# Reading a nanobody interface, one mutation at a time

The target is a type VI secretion protein from Bacillota, and the sequence used here may be only one domain of it. Type VI secretion systems are contractile machines that bacteria use to inject proteins into neighbouring cells.

Target sequence: MQNVIDQMEVQEFKKRNWKILGIINILSPSYHKLDSIYDVLKNDDRGTYKDYIYSVNFLVQEKYINIRNSASHKYEDLADCDDYSELEANLSSKGTRLLKGNIIDDMVTG

The binder is a nanobody, a single antibody domain that reaches its target mainly through three loops, CDR1, CDR2 and CDR3. Residues in both chains are numbered sequentially.

Starting binder sequence: QVQLAETGGGLVQPGGARTLSCAASESILKFFSIGWYRQAPGKPRELVAEILKGGRTYYGDSLKGRFTISRDNAANTVNLQMNNLAPEDTALYYCNAQQFVGAGLIQYWGQGTQVTVSS

In silico complex, binder last:
């Protein structure tokens, strides 16, 4: 029972990652606030806001999306961020290659 | 050997108030973001409030103005003050500690404390 639940959570993480990339791709090349992206995502995803932030961090660390402070336009690590509402993201070239199938990542699946 | 211990749950009348406390080690409070989540039967788990290690706070959309998260460094707790409670606030409330490590996450969950709002 617990192993089945754990597998379902991994599948939801993979799907969430794909959904986030898809949303950012539609909005590209412009940067968009993380909160705006979340507003779209939460209509299709049952994860918590923390699940969303976890996925965003994964996508930033894997370089699939670029992230910056919306006022300074400088990179800000989510681990050190004081206010997530200050952050915005766009799609990187690596993220584009992932969506087009040129990169395979088993943690990002549609 | 990290443990999170929730206290403060129980029965409360509509319109009432309650403070939940999450006890954590000094090192957890220093290096982790601490959050409160809740899950009502048949509903997805949702973020109630989070306090980042730098002190900034976030709240779930429907909870604005009624709930306050705060850190008490002297007591080594993160507290959730809940005001004007209604039946829809009935849920199992969990404390969570999270720290990003590269692309991964170290996290710990408490066992949860039940809050039941009924007349």
């Amino acid at each position: 029972m617990q192993n089945v639940i754990d597998q379902m959570e991994v599948q939801e993480f993979k799907k969430r990652n794909w959904k986030i990339l898809g949303i950012i791709n539609i909005l590209s090349p412009s940067y968009h606030k993380l909160d705006s992206i979340y507003d779209v995502l939460k209509n299709d995803d049952r994860g918590t806001y923390k699940d969303y932030i976890y996925s965003v961090n994964f996508l930033v660390q894997e370089k699939y999306i670029n992230i910056r402070n919306s006022a300074s336009h400088k990179y800000e690590d989510l681990a050190d961020c004081d206010d997530y509402s200050e952050l915005e993201a766009n799609l990187s070239s690596k993220g584009t290659r992932l969506l087009k199938g040129n990169i395979i990542d088993d943690m990002v699946t549609g | 050997q990290v443990q999170l211990a929730e206290t403060g749950g129980g029965l409360v009348q509509p319109g009432g108030a309650r403070t939940l406390s999450c006890a954590a080690s000094e090192s957890i409070l220093k290096f982790f973001s601490i959050g409160w989540y809740r899950q009502a039967p048949g509903k997805p788990r949702e973020l109630v409030a989070e306090i980042l290690k730098g002190g900034r706070t976030y709240y779930g959309d429907s909870l604005k103005g009624r709930f306050t998260i705060s850190r008490d460094n002297a007591a080594n707790t993160v507290n959730l003050q809940m005001n004007n409670l209604a039946p829809e606030d009935t849920a199992l409330y969990y404390c969570n500690a999270q720290q990003f490590v590269g692309a991964g996450l170290i996290q710990y969950w408490g066992q949860g404390t039940q809050v039941t709002v009924s007349s």

The site is a helical surface with a loop beside it. The helices supply Tyr38, Tyr49, Lys50, Ile53, Tyr54, Asn57, Phe58, Gln61 and Tyr84. The loops add Thr48 and the stretch from Leu78 to Asp83, which is rich in acid. So the target offers a greasy, aromatic patch, one prominent positive charge and a negative rim.

In the starting model, binder Phe100 in CDR3 sits against Ile53, Tyr54, Asn57, Leu78 and Ala79. Binder Glu50 in CDR2 forms a salt bridge with target Lys50.

Every structure and every binding outcome below is computed; nothing has been measured in a laboratory. Each variant is compared with the running best, the strongest predicted design so far.

## 1. Gly102Ala

Is binding to the target preserved in the Gly102Ala variant?

Prediction: No, it's reduced, and the starting design remains the running best. Gly102 lies in CDR3, where its backbone hydrogen-bonds to target Asn57. With alanine, the model no longer places this residue reliably. Even one small added side chain may be too much for a spot where the backbone does the work.

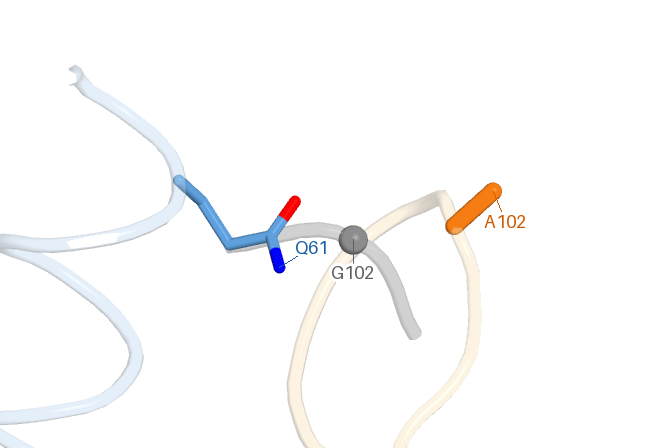
Gly102Ala, with the old side chain in gray, the new one in orange and target Gln61 in blue, the variant laid onto the earlier design's pose. Here and below, any dashes link polar atoms that lie close in one sampled model; the text counts only contacts that most of the models share.

## 2. Gly104Ile

Sort Gly104Ile into one of three bins: stronger binder, weaker binder, or no change.

Prediction: Weaker binder, so the mutation is not kept. Gly104, also in CDR3, only grazes target Tyr54 and Asn57. The isoleucine has no dependable modelled position. A greasy side chain might seem welcome beside Tyr54, but its bulk probably doesn't fit here.

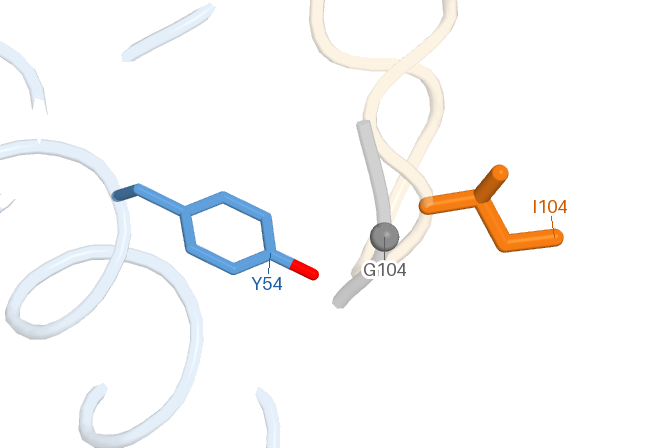
Close-up of Gly104Ile with target Tyr54.

## 3. Glu50Gln

Briefly: Glu50Gln and binding?

Prediction: Impairs it. The running best keeps Glu50, the CDR2 residue that packs against target Lys50 and forms a salt bridge with it. Glutamine is nearly the same size but carries no charge, and its contacts can't be modelled with confidence. Losing the negative charge opposite a lysine is the likely reason.

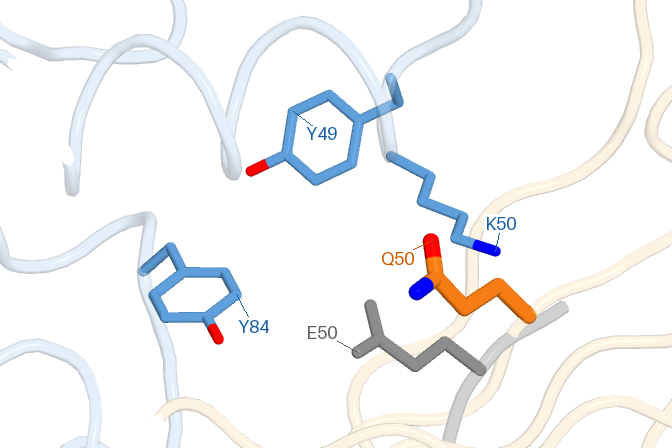
Close-up of Glu50Gln with target Tyr49, Lys50 and Tyr84.

## 4. Gly102Gln

Is binding preserved in the Gly102Gln variant?

Prediction: No, it's reduced, and Gly102 stays. This is the CDR3 glycine whose backbone hydrogen-bonds to target Asn57. Glutamine is polar and could in principle form hydrogen bonds of its own, but the model settles on no reliable placement for it. As with alanine, the added side chain itself seems to be the problem.

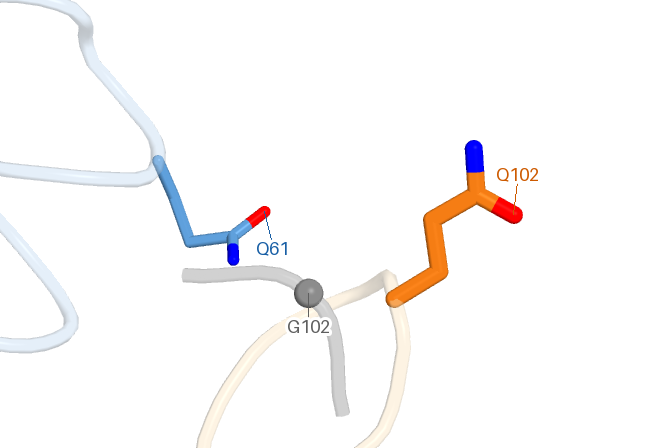
Close-up of Gly102Gln with target Gln61, the variant laid onto the earlier design's pose.

## 5. Phe100Leu

Stronger binder, weaker binder, or no change: where does Phe100Leu belong?

Prediction: Stronger binder. Leu100 is carried forward in the new running best. Phe100 is the CDR3 residue set among Ile53, Tyr54, Asn57, Leu78 and Ala79 of the target. Leucine keeps all of those neighbours except Ile53, so a smaller greasy side chain appears to suit the pocket.

Elsewhere, binder Ser33 now packs on Lys50, Arg45 forms a salt bridge with target Glu9, and Glu50 hydrogen-bonds to the backbone of Tyr49. Gln98 loses its hydrogen bond to Lys50.

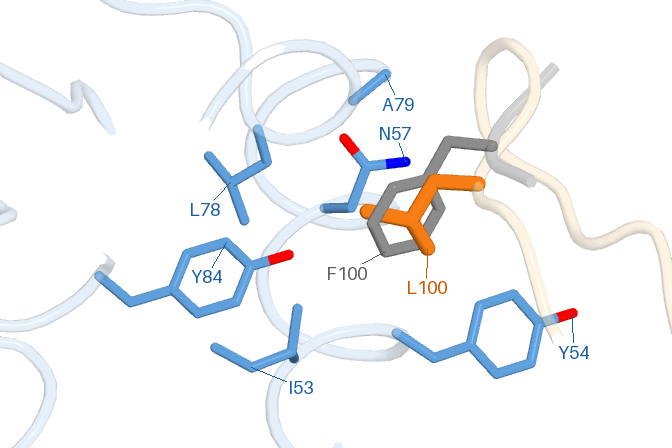
Close-up of Phe100Leu with target Ile53, Tyr54, Asn57, Leu78, Ala79 and Tyr84.

## 6. Gly102Arg

In brief, what does Gly102Arg do to binding?

Prediction: Impairs it, so the running best still has Gly102. Arginine gains a salt bridge with target Asp77, but the backbone hydrogen bond to Asn57 disappears. Binder Leu100 also loses Ala79, Ala103 loses Gln61, and Arg45 loses its salt bridge with Glu9. The new charge pairing evidently doesn't pay for what is given up.

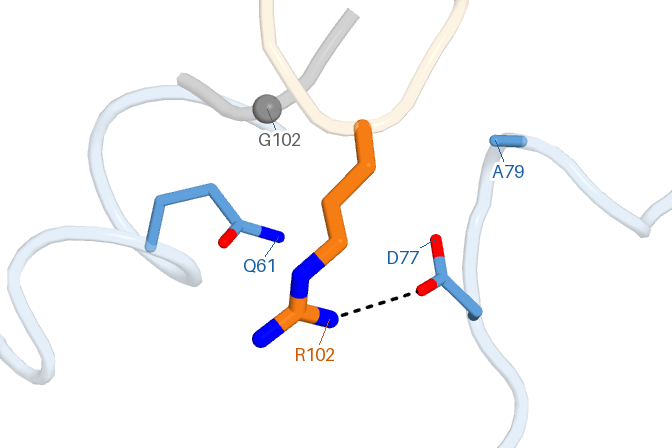
Close-up of Gly102Arg with target Gln61, Asp77 and Ala79.

## 7. Leu105Ile

Does the Leu105Ile variant preserve binding to the target?

Prediction: Preserved and much improved. Ile105 joins Leu100 in the running best. Residue 105, near the end of CDR3, packs on target Tyr54 both before and after the mutation.

The new contacts lie elsewhere: binder Lys53 hydrogen-bonds to the backbone of Cys81, and Gln98 to the backbone of Lys50. These may contribute, but the direct contact is unchanged and doesn't account for so large a gain.

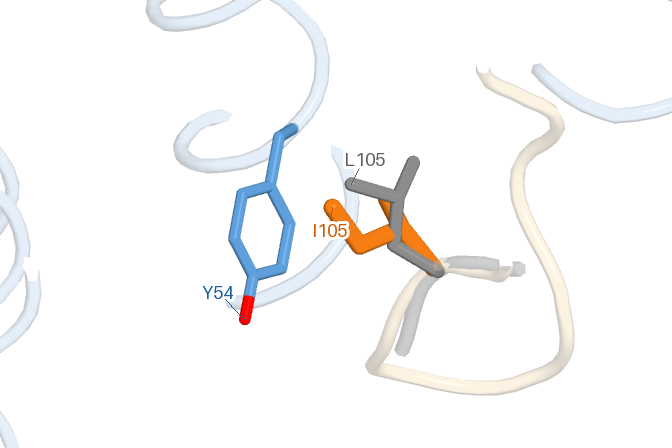
Close-up of Leu105Ile with target Tyr54.

## 8. Gly54Arg

Which bin fits Gly54Arg: stronger binder, weaker binder, or no change?

Prediction: Weaker binder, and Gly54 is retained. This CDR2 glycine just skims target Asp82. Arginine packs against that aspartate, which looks like a sensible match of charges. Yet Tyr37 loses its hydrogen bond to Lys50, and Lys53 loses the one to the backbone of Cys81. The local gain probably comes at the expense of better-placed neighbours.

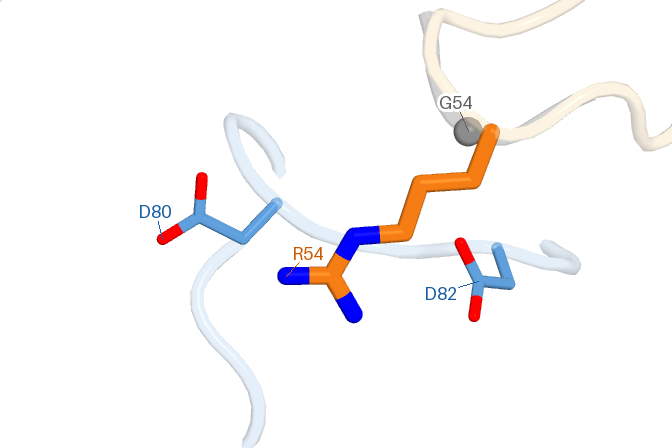
Close-up of Gly54Arg with target Asp80 and Asp82, the old binder laid onto the new pose.

## 9. Gly102Tyr

Briefly: Gly102Tyr and binding?

Prediction: Impairs it badly, and the running best is unchanged. Gly102 again supplies a backbone hydrogen bond to target Asn57, and the tyrosine has no trustworthy modelled placement. A large aromatic ring is likely far too bulky for this position.

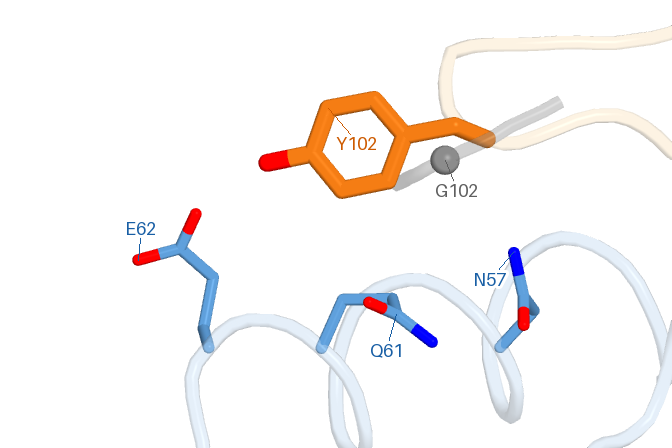
Close-up of Gly102Tyr with target Asn57, Gln61 and Glu62.

## 10. Gly54Ser

Is binding to the target maintained in the Gly54Ser variant?

Prediction: No, it's reduced, so glycine remains at 54. Serine actually adds local contacts: a hydrogen bond between its backbone and that of target Asp82, and packing on Asp83. Against that, binder Arg45 loses its salt bridge with Glu9, and Leu52 no longer packs on Tyr84. Those losses may outweigh the gains, though the contacts alone don't settle it.

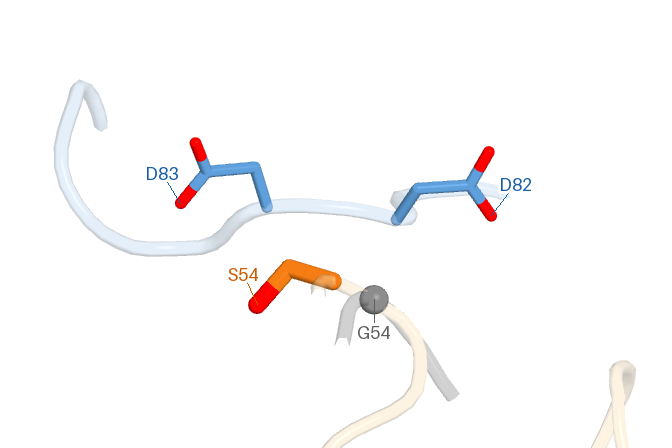
Close-up of Gly54Ser with target Asp82 and Asp83.

## 11. Gly104Thr

Sort Gly104Thr: stronger binder, weaker binder, or no change?

Prediction: Weaker binder, by a wide margin, and the mutation is dropped. Gly104 touches target Tyr54 and Asn57 only lightly, and the threonine can't be placed with confidence. Threonine is smaller and more polar than the isoleucine tried earlier, so greasiness alone is unlikely to be what this position rejects.

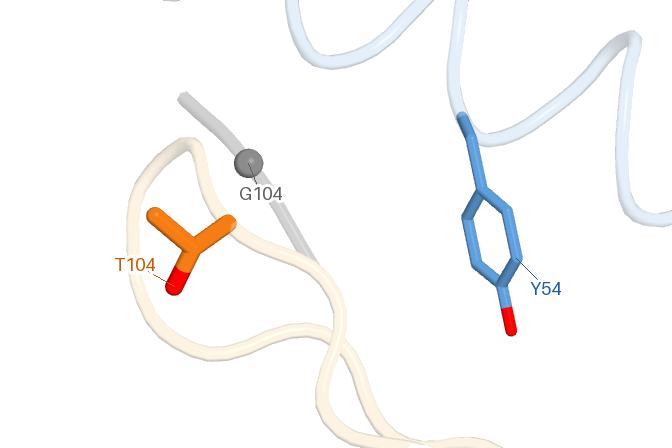
Close-up of Gly104Thr with target Tyr54.

## 12. Gly104Tyr

And Gly104Tyr: what happens to binding?

Prediction: Impairs it severely; Gly104 stays in the running best. Despite its size, the tyrosine makes no more than the glycine's glancing contact with target Tyr54 and Asn57. Meanwhile Tyr37 loses its hydrogen bond to Lys50, and Lys53 loses its bond to the backbone of Cys81. The bulk seems to cost neighbouring contacts without earning any of its own.

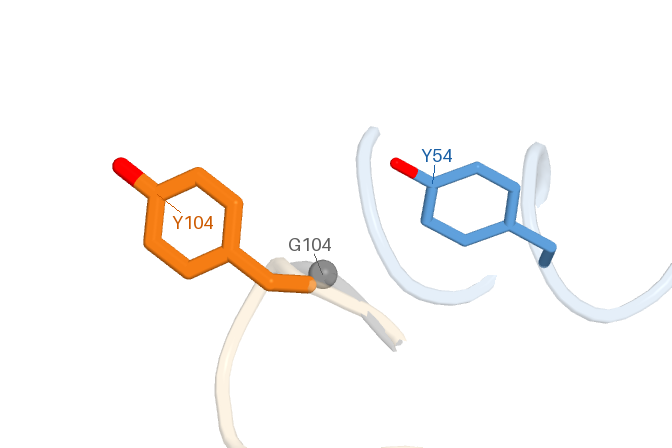
Close-up of Gly104Tyr with target Tyr54.

## 13. Leu29Arg

Is binding preserved in the Leu29Arg variant?

Prediction: Preserved and improved. Arg29 is carried forward alongside Leu100 and Ile105. Leu29, in CDR1, has no steady contact with the target, and Arg29 merely brushes Asp82. A positive charge near the acidic loop may help, even without a firm contact.

The clearer change is next door, where binder Phe32 now packs on Lys50, Ile53 and Tyr54. Some contacts go: Ser33 with Lys50, Tyr37's hydrogen bond to Lys50, and Arg45's salt bridge with Glu9.

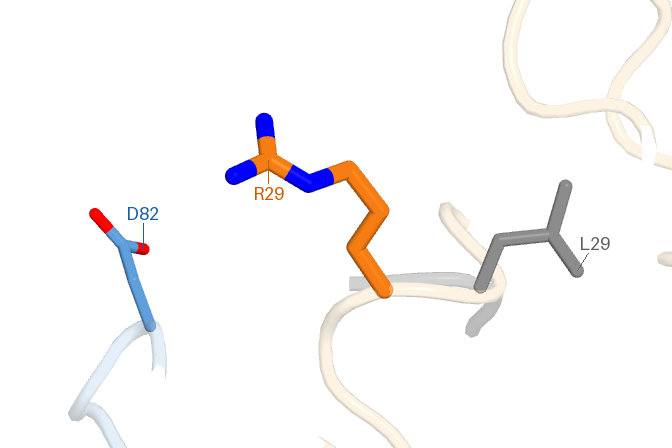
Close-up of Leu29Arg with target Asp82, the old binder laid onto the new pose.

## 14. Tyr58Glu

Stronger binder, weaker binder, or no change: which is Tyr58Glu?

Prediction: No change to speak of, and the running best keeps Tyr58. This CDR2 tyrosine packs on target Thr48 and Lys50; glutamate keeps only Thr48. Binder Ser33 gains a hydrogen bond to Lys50 and Arg56 a salt bridge with Asp35, while Leu52 loses Tyr49. Gains and losses plausibly cancel.

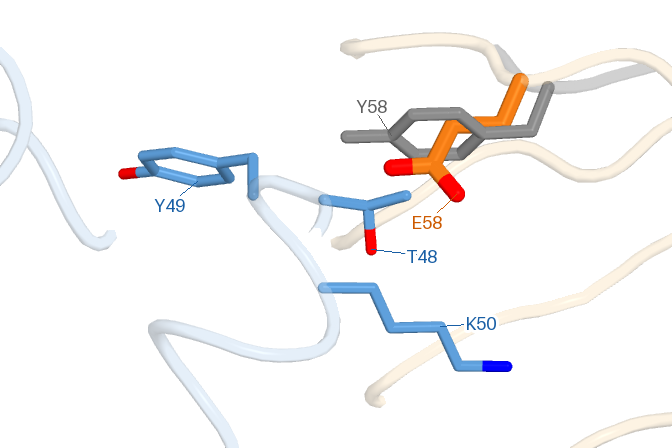
Close-up of Tyr58Glu with target Thr48, Tyr49 and Lys50.

## 15. Leu52Trp

Briefly: Leu52Trp and binding?

Prediction: Impairs it heavily, so Leu52 stays. Leu52, in CDR2, packs on target Tyr49 and Lys50. Tryptophan holds both and adds Ile53. However, binder Glu50 no longer packs on Lys50, Tyr58 leaves Thr48, and Ala103 leaves Phe58. The larger ring probably crowds its neighbours out of place.

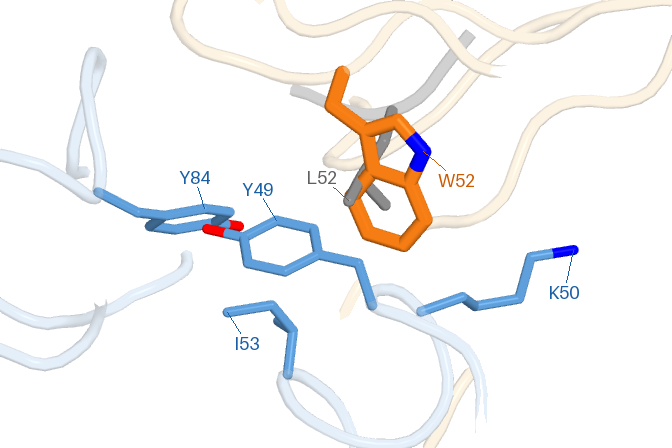
Close-up of Leu52Trp with target Tyr49, Lys50, Ile53 and Tyr84.

## 16. Ile105Leu

Does binding hold up in the Ile105Leu variant?

Prediction: Yes, essentially preserved, with Ile105 kept in the running best. This mutation restores the original CDR3 leucine, now in the company of Arg29. Both side chains pack on target Tyr54. They are alike in size and greasiness, which fits the tie, but the contacts don't explain why isoleucine had a large predicted advantage before Arg29 arrived.

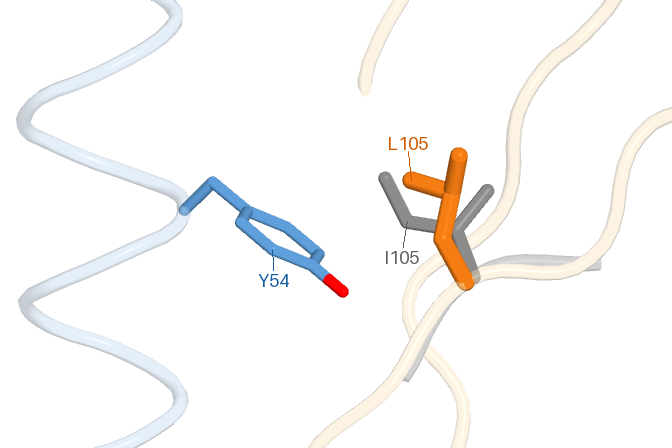
Close-up of Ile105Leu with target Tyr54.

## 17. Ile105Trp

Into which bin does Ile105Trp fall: stronger binder, weaker binder, or no change?

Prediction: Weaker binder, by a large margin; Ile105 stays. Tryptophan still packs on target Tyr54, so the key contact survives. Binder Phe32 gains Tyr84, while Tyr58 loses Thr48. Since leucine and isoleucine are both tolerated here, excess size is the likeliest fault.

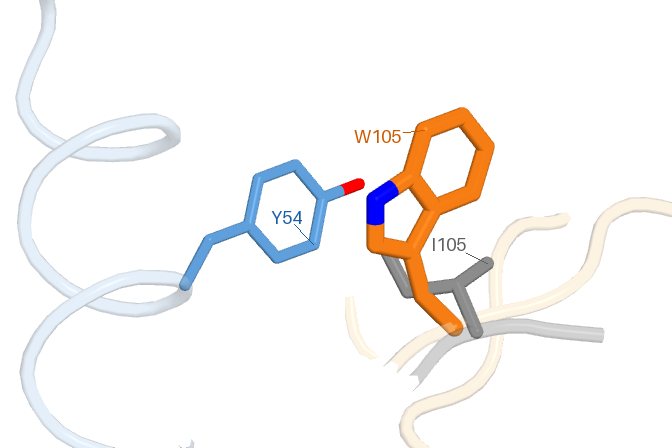
Close-up of Ile105Trp with target Tyr54.

## The final design

The overall best is the starting nanobody with Leu29Arg, Phe100Leu and Leu105Ile. It is predicted to bind far better than the start, and its modelled interface is confident.

Final binder sequence: QVQLAETGGGLVQPGGARTLSCAASESIRKFFSIGWYRQAPGKPRELVAEILKGGRTYYGDSLKGRFTISRDNAANTVNLQMNNLAPEDTALYYCNAQQLVGAGIIQYWGQGTQVTVSS

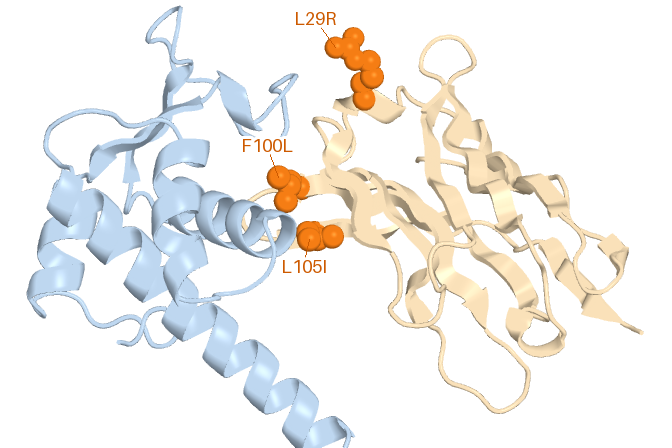
The whole final complex, with the target in pale blue, the binder in pale orange and the side chains that differ from the start as orange spheres.

## What this target wants from a binder

The predictions favor a compact, greasy CDR3. Leucine at 100 reaches Asn57, Leu78 and Ala79, and leucine or isoleucine at 105 covers Tyr54. Tryptophan at 105 is too much. Isoleucine's edge over leucine there is uncertain, because it vanished once Arg29 was present.

They also favor glycine at 102, 104 and 54. Every replacement tried at these positions was predicted to weaken binding, even when it made new contacts. At 102, the backbone hydrogen bond to Asn57 appears worth protecting.

In CDR2, a negative charge at 50 suits target Lys50, and leucine at 52 is a better fit than tryptophan. Position 58 looks more forgiving, since tyrosine and glutamate came out about level.

Finally, the acidic loop favors positive charge, if it is well placed. In the final model, binder Lys30 forms a salt bridge with Asp82, and Lys53 hydrogen-bonds to the backbone of Leu78, Ala79 and Cys81. Arg29 helped nearby, but arginine at 54 did not. The thing to avoid is bulk or charge that wins one contact by disturbing its neighbours.